Side-chain variants of a nanobody designed against Haloferax volcanii 6-phosphogluconate dehydrogenase

Target sequence: MQLGVIGLGRMGRIVVDRVLDAGHEVVAFDLSAEAVAAAADAGAEPADSVADLVDRLGDDKRIWLMVPAGDAVDATLDDLDPHLDGDDVVVDGGNSHFEESVRRAEACSAAYLDCGTSGGPAGAELGFSLMVGGPQWAYDELTPVFDAVATGPDGHGHMGDSGSGHYVKMVHNGVEYALMQAYGEGFELLAEGRYDLDLESVAKTWNNGAVIRSWLLELCEEAFREEGSDLGDVDDHVAGGSTGTWTVQEALEQEVPVPLIYQSLAERFGSRADDRFSRRLANRLRYGFGRHEVARKDD

Starting nanobody (VHH) sequence: QVQLVETGGGLVQPGGSLRLSCTASGFTFMKYAMNWVRQAPGKGLEWLSLIEFSGASTYYADSVKGRFTISRDNAKNTLYLQMNSLQPDDTAVYFCARLTFKQNPGTGLRTYTFDVWGQGTQVTVSS

Computed backbone of the complex, before any changes:
């Protein structure tokens, strides 16, 4: 089939390359002329604008968006919408909040699929896990494309109504935060415990038959291989957290307890502070209440 | 020596018009999407408009839609902003900016950002 792709960053190029390799045709556009030229060198038909991309597509347009979340998605849809009707399909493969995806699905003249995409840059080689929300008929129409982009025959699925794709992806990232924290705590205990262990070997052994095997654990093995069991110069500042925050906010709104996800997010926030006011106050209260000696920063 | 230089600012009466120019040098202008951004006194940066590298598509913030027109001349390496129906709250320093991307190496996702800015030109709308 013929697919329009708008947004040719690293992830958008993976979509282009995999769809071309599966024998489909691609019309590609990006705000960077260099990115468009690179996609053309890979076999895509270049477009000079969103309007040009639409003109190069036939009836029943199929368009995959890989643009930055937020205003860029809305701007792109505003450009597309005058050219779209109910037989067309737009896939939002980006990382939008699910409520924005619901709003866009309601406003879009085409059928709108929100596609949670997991796998990051490794998707070039391995394919992605795709969590798709929106109309069933539109999901079914794009199955040949999802087959090309996904890791395997079970690497994509229709989650449910509009917004469910980005919603399920958001919750996946919340679970990922909790798992990363749990692995981190376990390996820290092993690293600082009573035995002198090769943590690469531990991670490898666990990932070959233990019940806690995972892709995250493969990445732990790789990290210890590359950095050593002490993690070398790797810093303890953990950035990010937007999708984890969204997960906790949704859980609070739905009154669903997610204490492990919540605690893992708090640990990330705590990792960014060198000098915690709460601990300084607690330390000072020991003197005021129990007459304990208080360590002073400047002494 | 990548450089953007804005000209055309000045004092104008409410309801008046100005045309800003931005001349680019040191890079291949026609390969980049270009933007206008402003900063009113005591306020943060406000994005106003974007034009794609071909000039075929333009985008505007709601605050200026219908009053401002972005254009480019790739042969002259020049970006323009035609500003009509100016109001006192349009008073600001106006910058042209070159669009680029910042990618997260772990996720592969990217955001738009501006890597080259001009020094700005002052626009004052006053009676």
């Amino acid at each position: 089939m013929q697919l329009g792709v708008i947004g040719l960053g690293r992830m958008g190029r993976i979509v282009v390359d995999r769809v071309l390799d599966a024998g489909h045709e691609v019309v590609a556009f990006d705000l960077s002329a260099e990115a468009v030229a690179a996609a053309a060198d890979a076999g895509a038909e270049p477009a000079d604008s969103v309007a040009d991309l639409v003109d190069r597509l036939g009836d029943d347009k199929r368009i995959w968006l890989m643009v930055p979340a937020g205003d860029a998605v809305d701007a792109t849809l505003d450009d597309l919408d005058p050219h779209l009707d109910g037989d067309d399909v737009v896939v939002d493969g980006g990382n939008s909040h699910f409520e924005e995806s619901v709003r866009r699905a309601e406003a879009c003249s085409a059928a709108y699929l929100d596609c949670g995409t997991s796998g990051g840059p490794a998707g070039a080689e391995l394919g992605f896990s795709l969590m798709v929300g929106g109309p069933q008929w539109a999901y079914d129409e794009l199955t040949p494309v999802f087959d090309a982009v996904a890791t395997g025959p079970d690497g994509h699925g229709h989650m449910g109504d509009s917004g469910s794709g980005h919603y399920v992806k958001m919750v996946h990232n919340g679970v990922e935060y909790a798992l990363m924290q749990a692995y981190g705590e376990g390996f820290e205990l092993l690293a600082e415990g009573r035995y002198d262990l090769d943590l690469e070997s531990v991670a490898k052994t666990w990932n070959n038959g233990a019940v806690i095997r995972s892709w995250l654990l493969e990445l732990c093995e790789e990290a210890f291989r590359e950095e050593g069991s002490d993690l070398g110069d790797v810093d303890d500042h953990v950035a990010g957290g937007s999708t984890g925050t969204w997960t906790v906010q949704e859980a609070l709104e739905q009154e669903v307890p997610v204490p492990l996800i919540y605690q893992s997010l708090a640990e990330r926030f705590g990792s960014r502070a060198d000098d915690r006011f709460s601990r300084r106050l607690a330390n000072r209260l020991r003197y005021g209440f129990g007459r304990h000696e208080v360590a002073r920063k400047d002494d | 020596q990548v450089q953007l230089v804005e000209t055309g600012g000045g004092l104008v009466q409410p309801g008046g018009s100005l045309r800003l120019s931005c001349t680019a040098s040191g890079f291949t202008f026609m390969k980049y999407a270009m933007n206008w951004v402003r900063q009113a006194p005591g306020k943060g940066l406000e994005w106003l408009s974007l034009i794609e590298f071909s000039g075929a598509s333009t985008y505007y913030a709601d605050s200026v839609k219908g009053r401002f027109t972005i254009s480019r001349d790739n042969a002259k390496n020049t970006l323009y902003l035609q500003m009509n129906s100016l109001q006192p709250d349009d008073t600001a320093v106006y910058f042209c900016a070159r669009l680029t991307f910042k990618q997260n190496p772990g996720t592969g996702l990217r955001t738009y950002t501006f890597d080259v800015w001009g020094q700005g030109t002052q626009v004052t709308v006053s009676s």

The target is the NAD(+)-dependent, decarboxylating 6-phosphogluconate dehydrogenase (gndA) of Haloferax volcanii. The site centres on target residues F29 to A33, where L31 is surrounded by side chains from the nanobody's CDR2 and CDR3 loops and A33 meets CDR1. On one side, CDR2 reaches target D48, A75 and D79; on the other, CDR3 reaches target G9, R10, P68 and N95. Both chains are numbered sequentially, without an antibody numbering scheme.

Every statement about binding here comes from a prediction, and the structures are likewise computed rather than measured. Each design is made from and compared with the parent, meaning the best design up to that point. Changes always refer to nanobody residues.

The first design carries F53N/L109F, and predicted binding is greatly reduced. In the parent, F53 of CDR2 lies against target F29, L31, S32, A33, V36 and D48, while L109 of CDR3 rests on target N95. The variant cannot be placed reliably on the target, so its contacts are unknown. Replacing a broadly engaged aromatic ring with a small polar amide is a plausible cause, although the two changes are not separated. The starting sequence remains the parent.

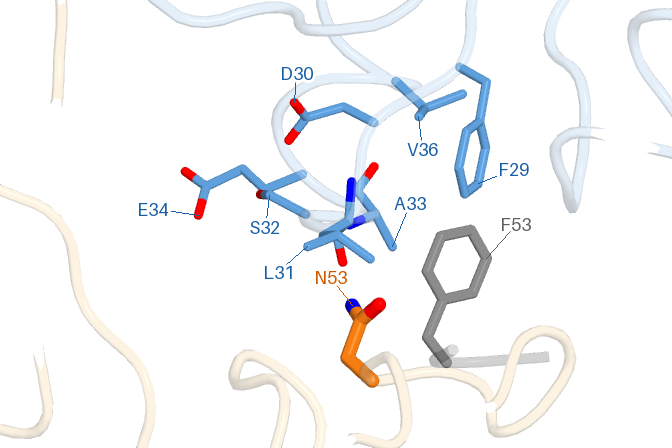
F53N is shown with target F29 to E34 and V36, with the old side chain in gray, the new one in orange and target residues in blue. Throughout, dashed lines are the polar contacts of just the one model drawn; the text counts only contacts that most of the models share.

Q103V/P105K, in CDR3, has a strongly negative predicted effect. The parent's Q103 hydrogen-bonds to the backbone of target R10, and its P105 only grazes target R10 and P121. No dependable binding geometry emerges for the variant. Valine cannot make a side-chain hydrogen bond, and lysine both removes proline's restraint on the loop and brings a positive charge near an arginine, so either change could be responsible. Neither is kept.

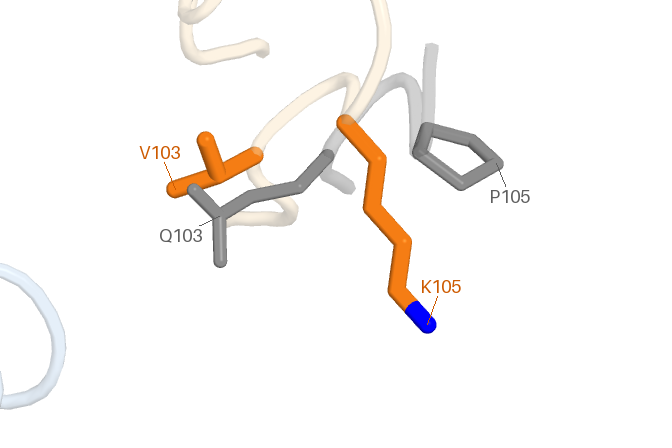
Q103V/P105K is shown with the parent superposed on the variant's pose.

With L109F/Y112M, predicted binding is greatly improved. Where leucine touched only target N95, F109 fits against target M11, M66, G94 and N95. Nanobody position 112 meanwhile gives up contacts: tyrosine lay on target L31, P68 and A72, and methionine retains only P68. The flexible, nonpolar side chains of the two target methionines suit an aromatic ring, which suggests a source for the gain, but neither change is tested alone. The presence of F109 here also points to F53N as the likelier liability in the first design. This design becomes the parent.

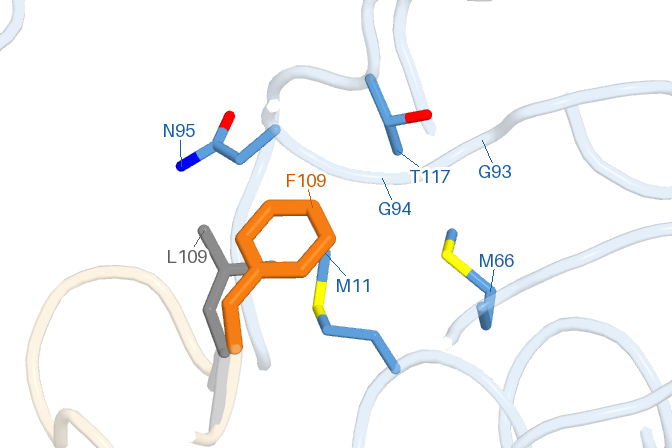
L109F is shown among target M11, M66, G93, G94, N95 and T117.

The CDR2 pair E52Y/F53Y is predicted to be severely damaging. In the parent, E52 contacts target F29, and F53 covers target F29, L31, S32, A33 and V36. The variant yields no trustworthy model of the complex. A bulky ring at 52 may crowd its neighbour, or the added hydroxyl at 53 may be poorly accommodated on a largely nonpolar surface. The parent is retained.

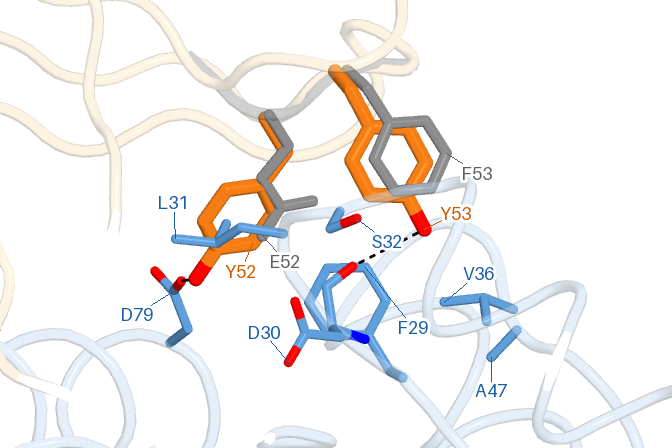
E52Y/F53Y is shown with target F29 to S32, V36, A47 and D79.

F101E/Q103M sharply reduces predicted binding. The parent's F101 leans on target L31 and its Q103 on target R10, whereas the variant's position on the target is uncertain. Glutamate is a poor partner for a leucine side chain, and methionine removes a polar group beside the arginine. Both are reasonable explanations, and both changes are dropped.

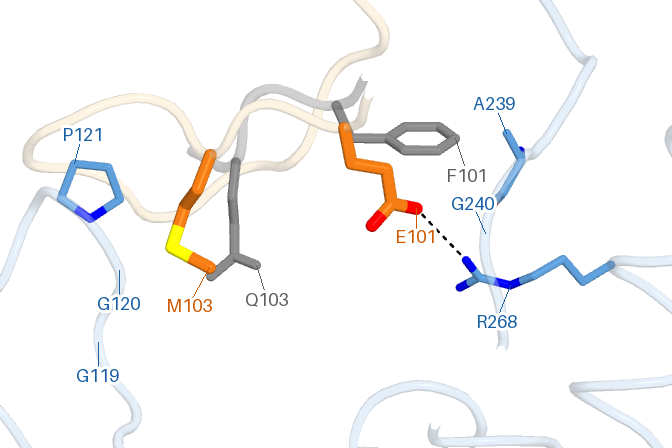
F101E/Q103M is shown near target G119, G120, P121, A239, G240 and R268, with the parent overlaid on the variant's pose.

Q103D alone leaves predicted binding essentially unchanged. Glutamine lay against target R10, which the shorter aspartate hardly reaches. Elsewhere, nanobody K31 gains a salt bridge with target E34, without net benefit. A negative charge should complement the arginine, but aspartate appears too short to take advantage of it. The change is not carried forward.

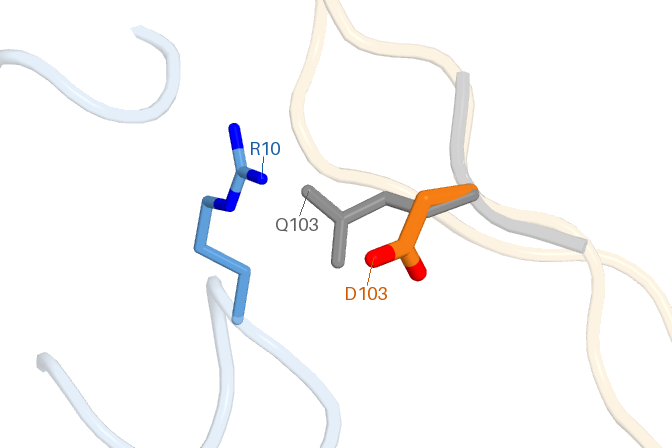
Q103D is shown beside target R10.

For F53W/Q103E, the predicted effect is positive. W53 preserves the phenylalanine's contacts with target F29, L31, S32 and A33, exchanges target V36 for D48, and adds a hydrogen bond to the backbone of target D30. Tryptophan offers both a broad aromatic face and a ring NH donor, which phenylalanine lacks. E103 stays against target R10 and now forms a salt bridge with it, consistent with glutamate reaching one methylene further than aspartate. How the gain divides between the changes is unknown, and both pass into the new parent.

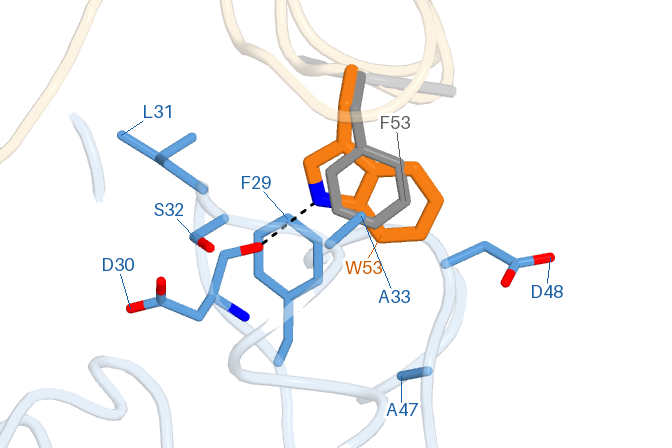
F53W is shown with target F29 to A33, A47 and D48.

Predicted binding is greatly reduced by W53I. Of the surface that tryptophan covered, isoleucine touches only target A33, and the hydrogen bond to target D30 disappears. The loss spreads to other nanobody residues: K31 loses its backbone hydrogen bond with target A33, L50 leaves target L31, and E52 leaves target F29. This single change suggests that hydrophobicity is not enough at position 53, and that a large flat ring helps seat the surrounding loops. W53 stays.

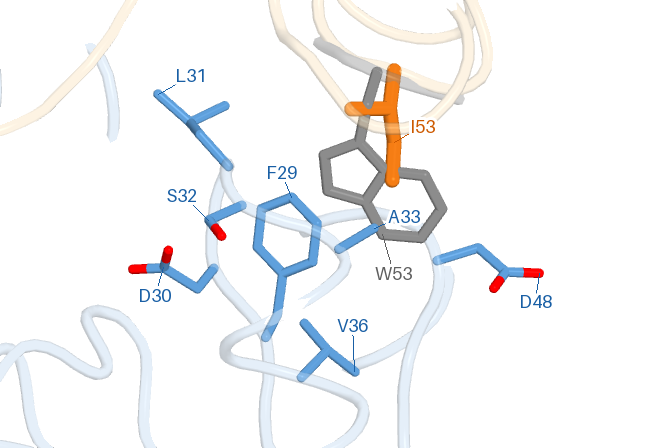
W53I is shown with target F29 to A33, V36 and D48.

E52S is predicted to be tolerated, with no clear gain or loss. Glutamate rested on target F29, while serine only skims target F29, L31 and D48. Contacts of nanobody W53 with target F29 and of nanobody M112 with target A72 also lapse. The glutamate side chain therefore seems dispensable, but the parent is not replaced.

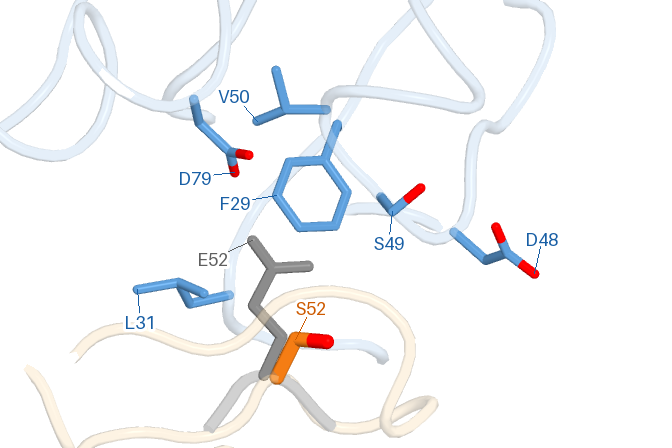
E52S is shown with target F29, L31, D48, S49, V50 and D79.

The predicted effect of A56G, in CDR2, is neutral. Alanine and glycine alike sit at the edge of the interface, in marginal contact with target S49. Nanobody A33 picks up target L31 and nanobody E52 picks up target S49, while nanobody M112 loses target A72. The methyl group at 56 apparently matters little, and the parent keeps its alanine.

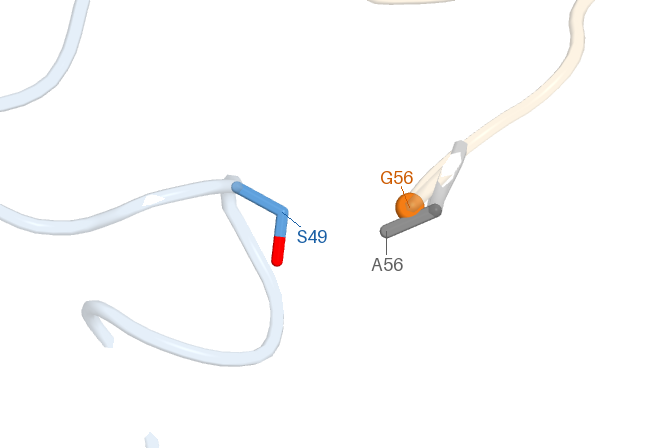
A56G is shown beside target S49.

Y59R is predicted to be highly damaging. The parent's Y59 lies on the target helix bearing A75 and D79 and hydrogen-bonds to D79. Arginine might be expected to pair with that aspartate, yet the variant has no reliably modelled binding mode. The likely inference is that this position depends on the tyrosine's combination of a rigid ring and a well-placed hydroxyl, which a complementary charge does not replace. Y59 is kept.

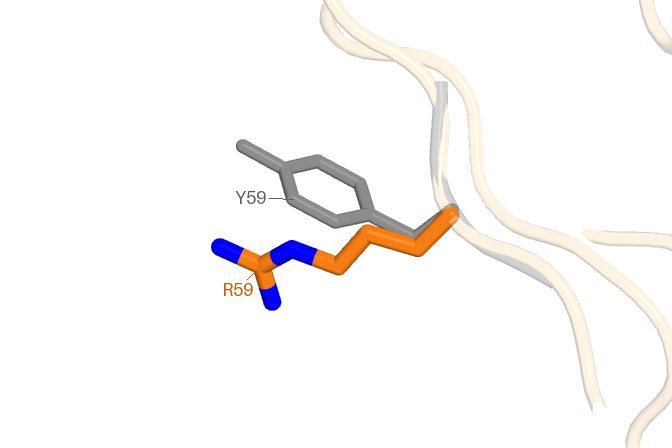
Y59R is shown with the parent superposed on the variant's pose.

E52G slightly improves predicted binding. Glycine gives up the contact with target F29 and only brushes target L31. Nanobody A33 now meets target L31, and nanobody M112 loses target A72. In the starting model E52 sat close to the like charge of target D79, so removing it may relieve repulsion. However, serine removes the same charge without benefit, so extra room or backbone freedom may matter more. The contacts do not settle this small difference. The design becomes the parent.

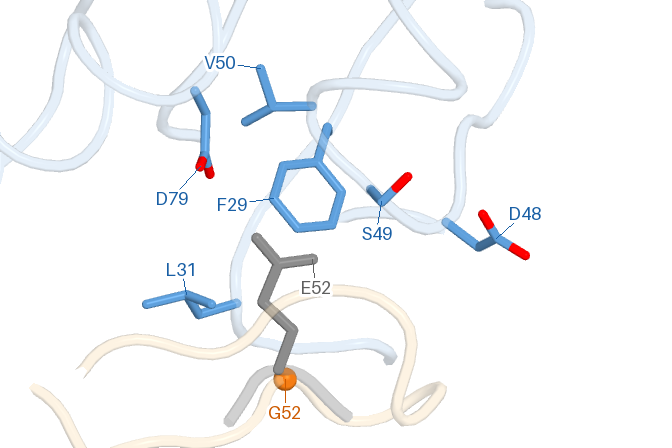
E52G is shown with target F29, L31, D48, S49, V50 and D79.

G108V, in CDR3, has a negative predicted effect. Glycine lay just within reach of target R10, M11 and P121, and valine presses directly on M11. Nanobody F101 gains contact with target L31, and nanobody E103 and N104 gain hydrogen bonds to target R10. Against this, nanobody F109 loses target M11 and nanobody A33 loses target L31. Valine may compete with the neighbouring phenylalanine or strain a turn suited to glycine, at a cost that the added contacts do not repay. G108 is retained.

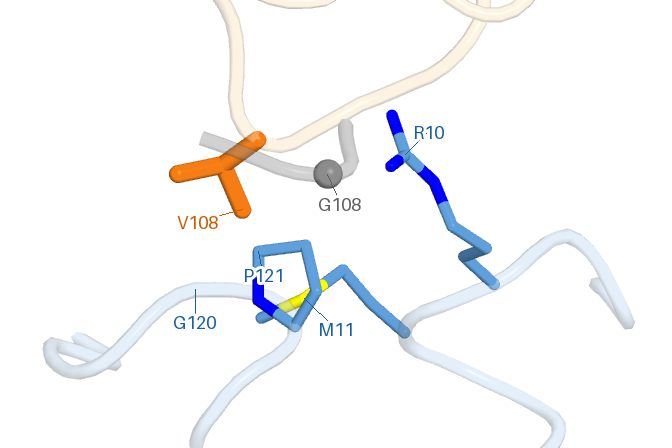
G108V is shown with target R10, M11, G120 and P121.

With K31W, in CDR1, predicted binding is about the same as the parent's. Both residues touch target A33 and make a backbone-to-backbone hydrogen bond with it. Tryptophan also reaches target E34, while nanobody M112 loses target P68. A main-chain interaction needs no particular side chain, which probably explains the tolerance. The change is not adopted.

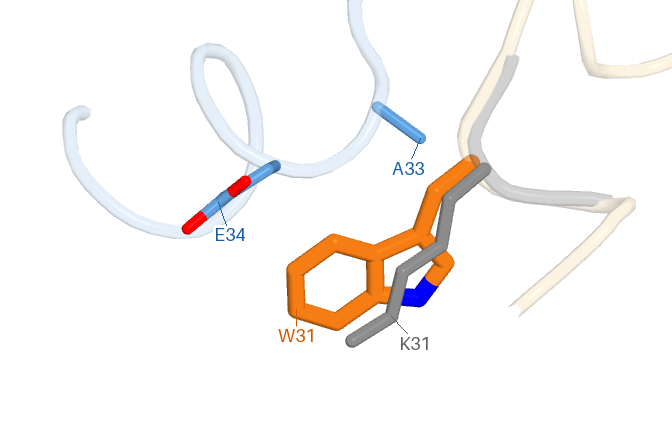
K31W is shown with target A33 and E34.

The best design overall is E52G/F53W/Q103E/L109F/Y112M. Its interface is modelled with confidence, and its predicted binding is greatly improved over that of the starting nanobody.

Final sequence: QVQLVETGGGLVQPGGSLRLSCTASGFTFMKYAMNWVRQAPGKGLEWLSLIGWSGASTYYADSVKGRFTISRDNAKNTLYLQMNSLQPDDTAVYFCARLTFKENPGTGFRTMTFDVWGQGTQVTVSS

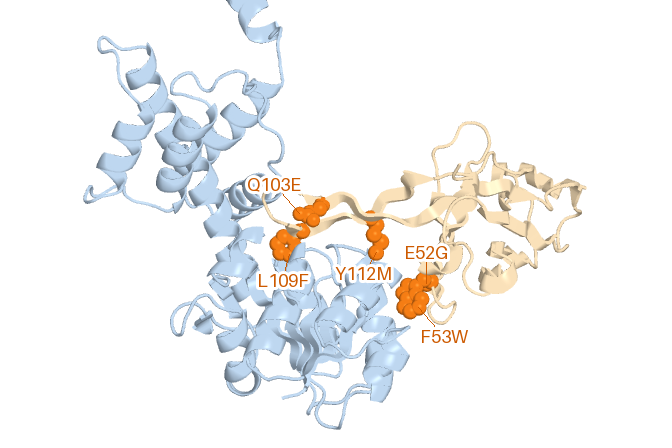
The whole final complex is shown with the target in pale blue, the nanobody in pale orange and the side chains that differ from the start as orange spheres.

Against this target, the predictions favor a binder with three aromatic anchors. Position 53 suits a large ring across target L31 to A33, with tryptophan also bonding to the backbone of target D30. Position 59 suits tyrosine against target A75 and D79, and position 109 suits phenylalanine against target M11, M66, G94 and N95. Salt bridges from nanobody E103 to target R10 and from nanobody R110 to target D30 accompany these anchors. Nanobody A33, L50 and L99 enclose target L31, and nanobody M112 covers target P68. The gains with W53, E103, F109 and M112 come from paired changes, and the roles of nanobody A33, L50, L99 and R110 rest on modelled contacts alone.

The predictions also favor glycine at nanobody position 108 and, slightly, at 52, while positions 31 and 56 accept the replacements tried. They argue against isoleucine at 53, arginine at 59 and valine at 108. With less certainty about the residue responsible, they also disfavor a small polar side chain at 53, tyrosines at both 52 and 53, and a nonpolar residue at 103 combined with a new charge at 101 or 105.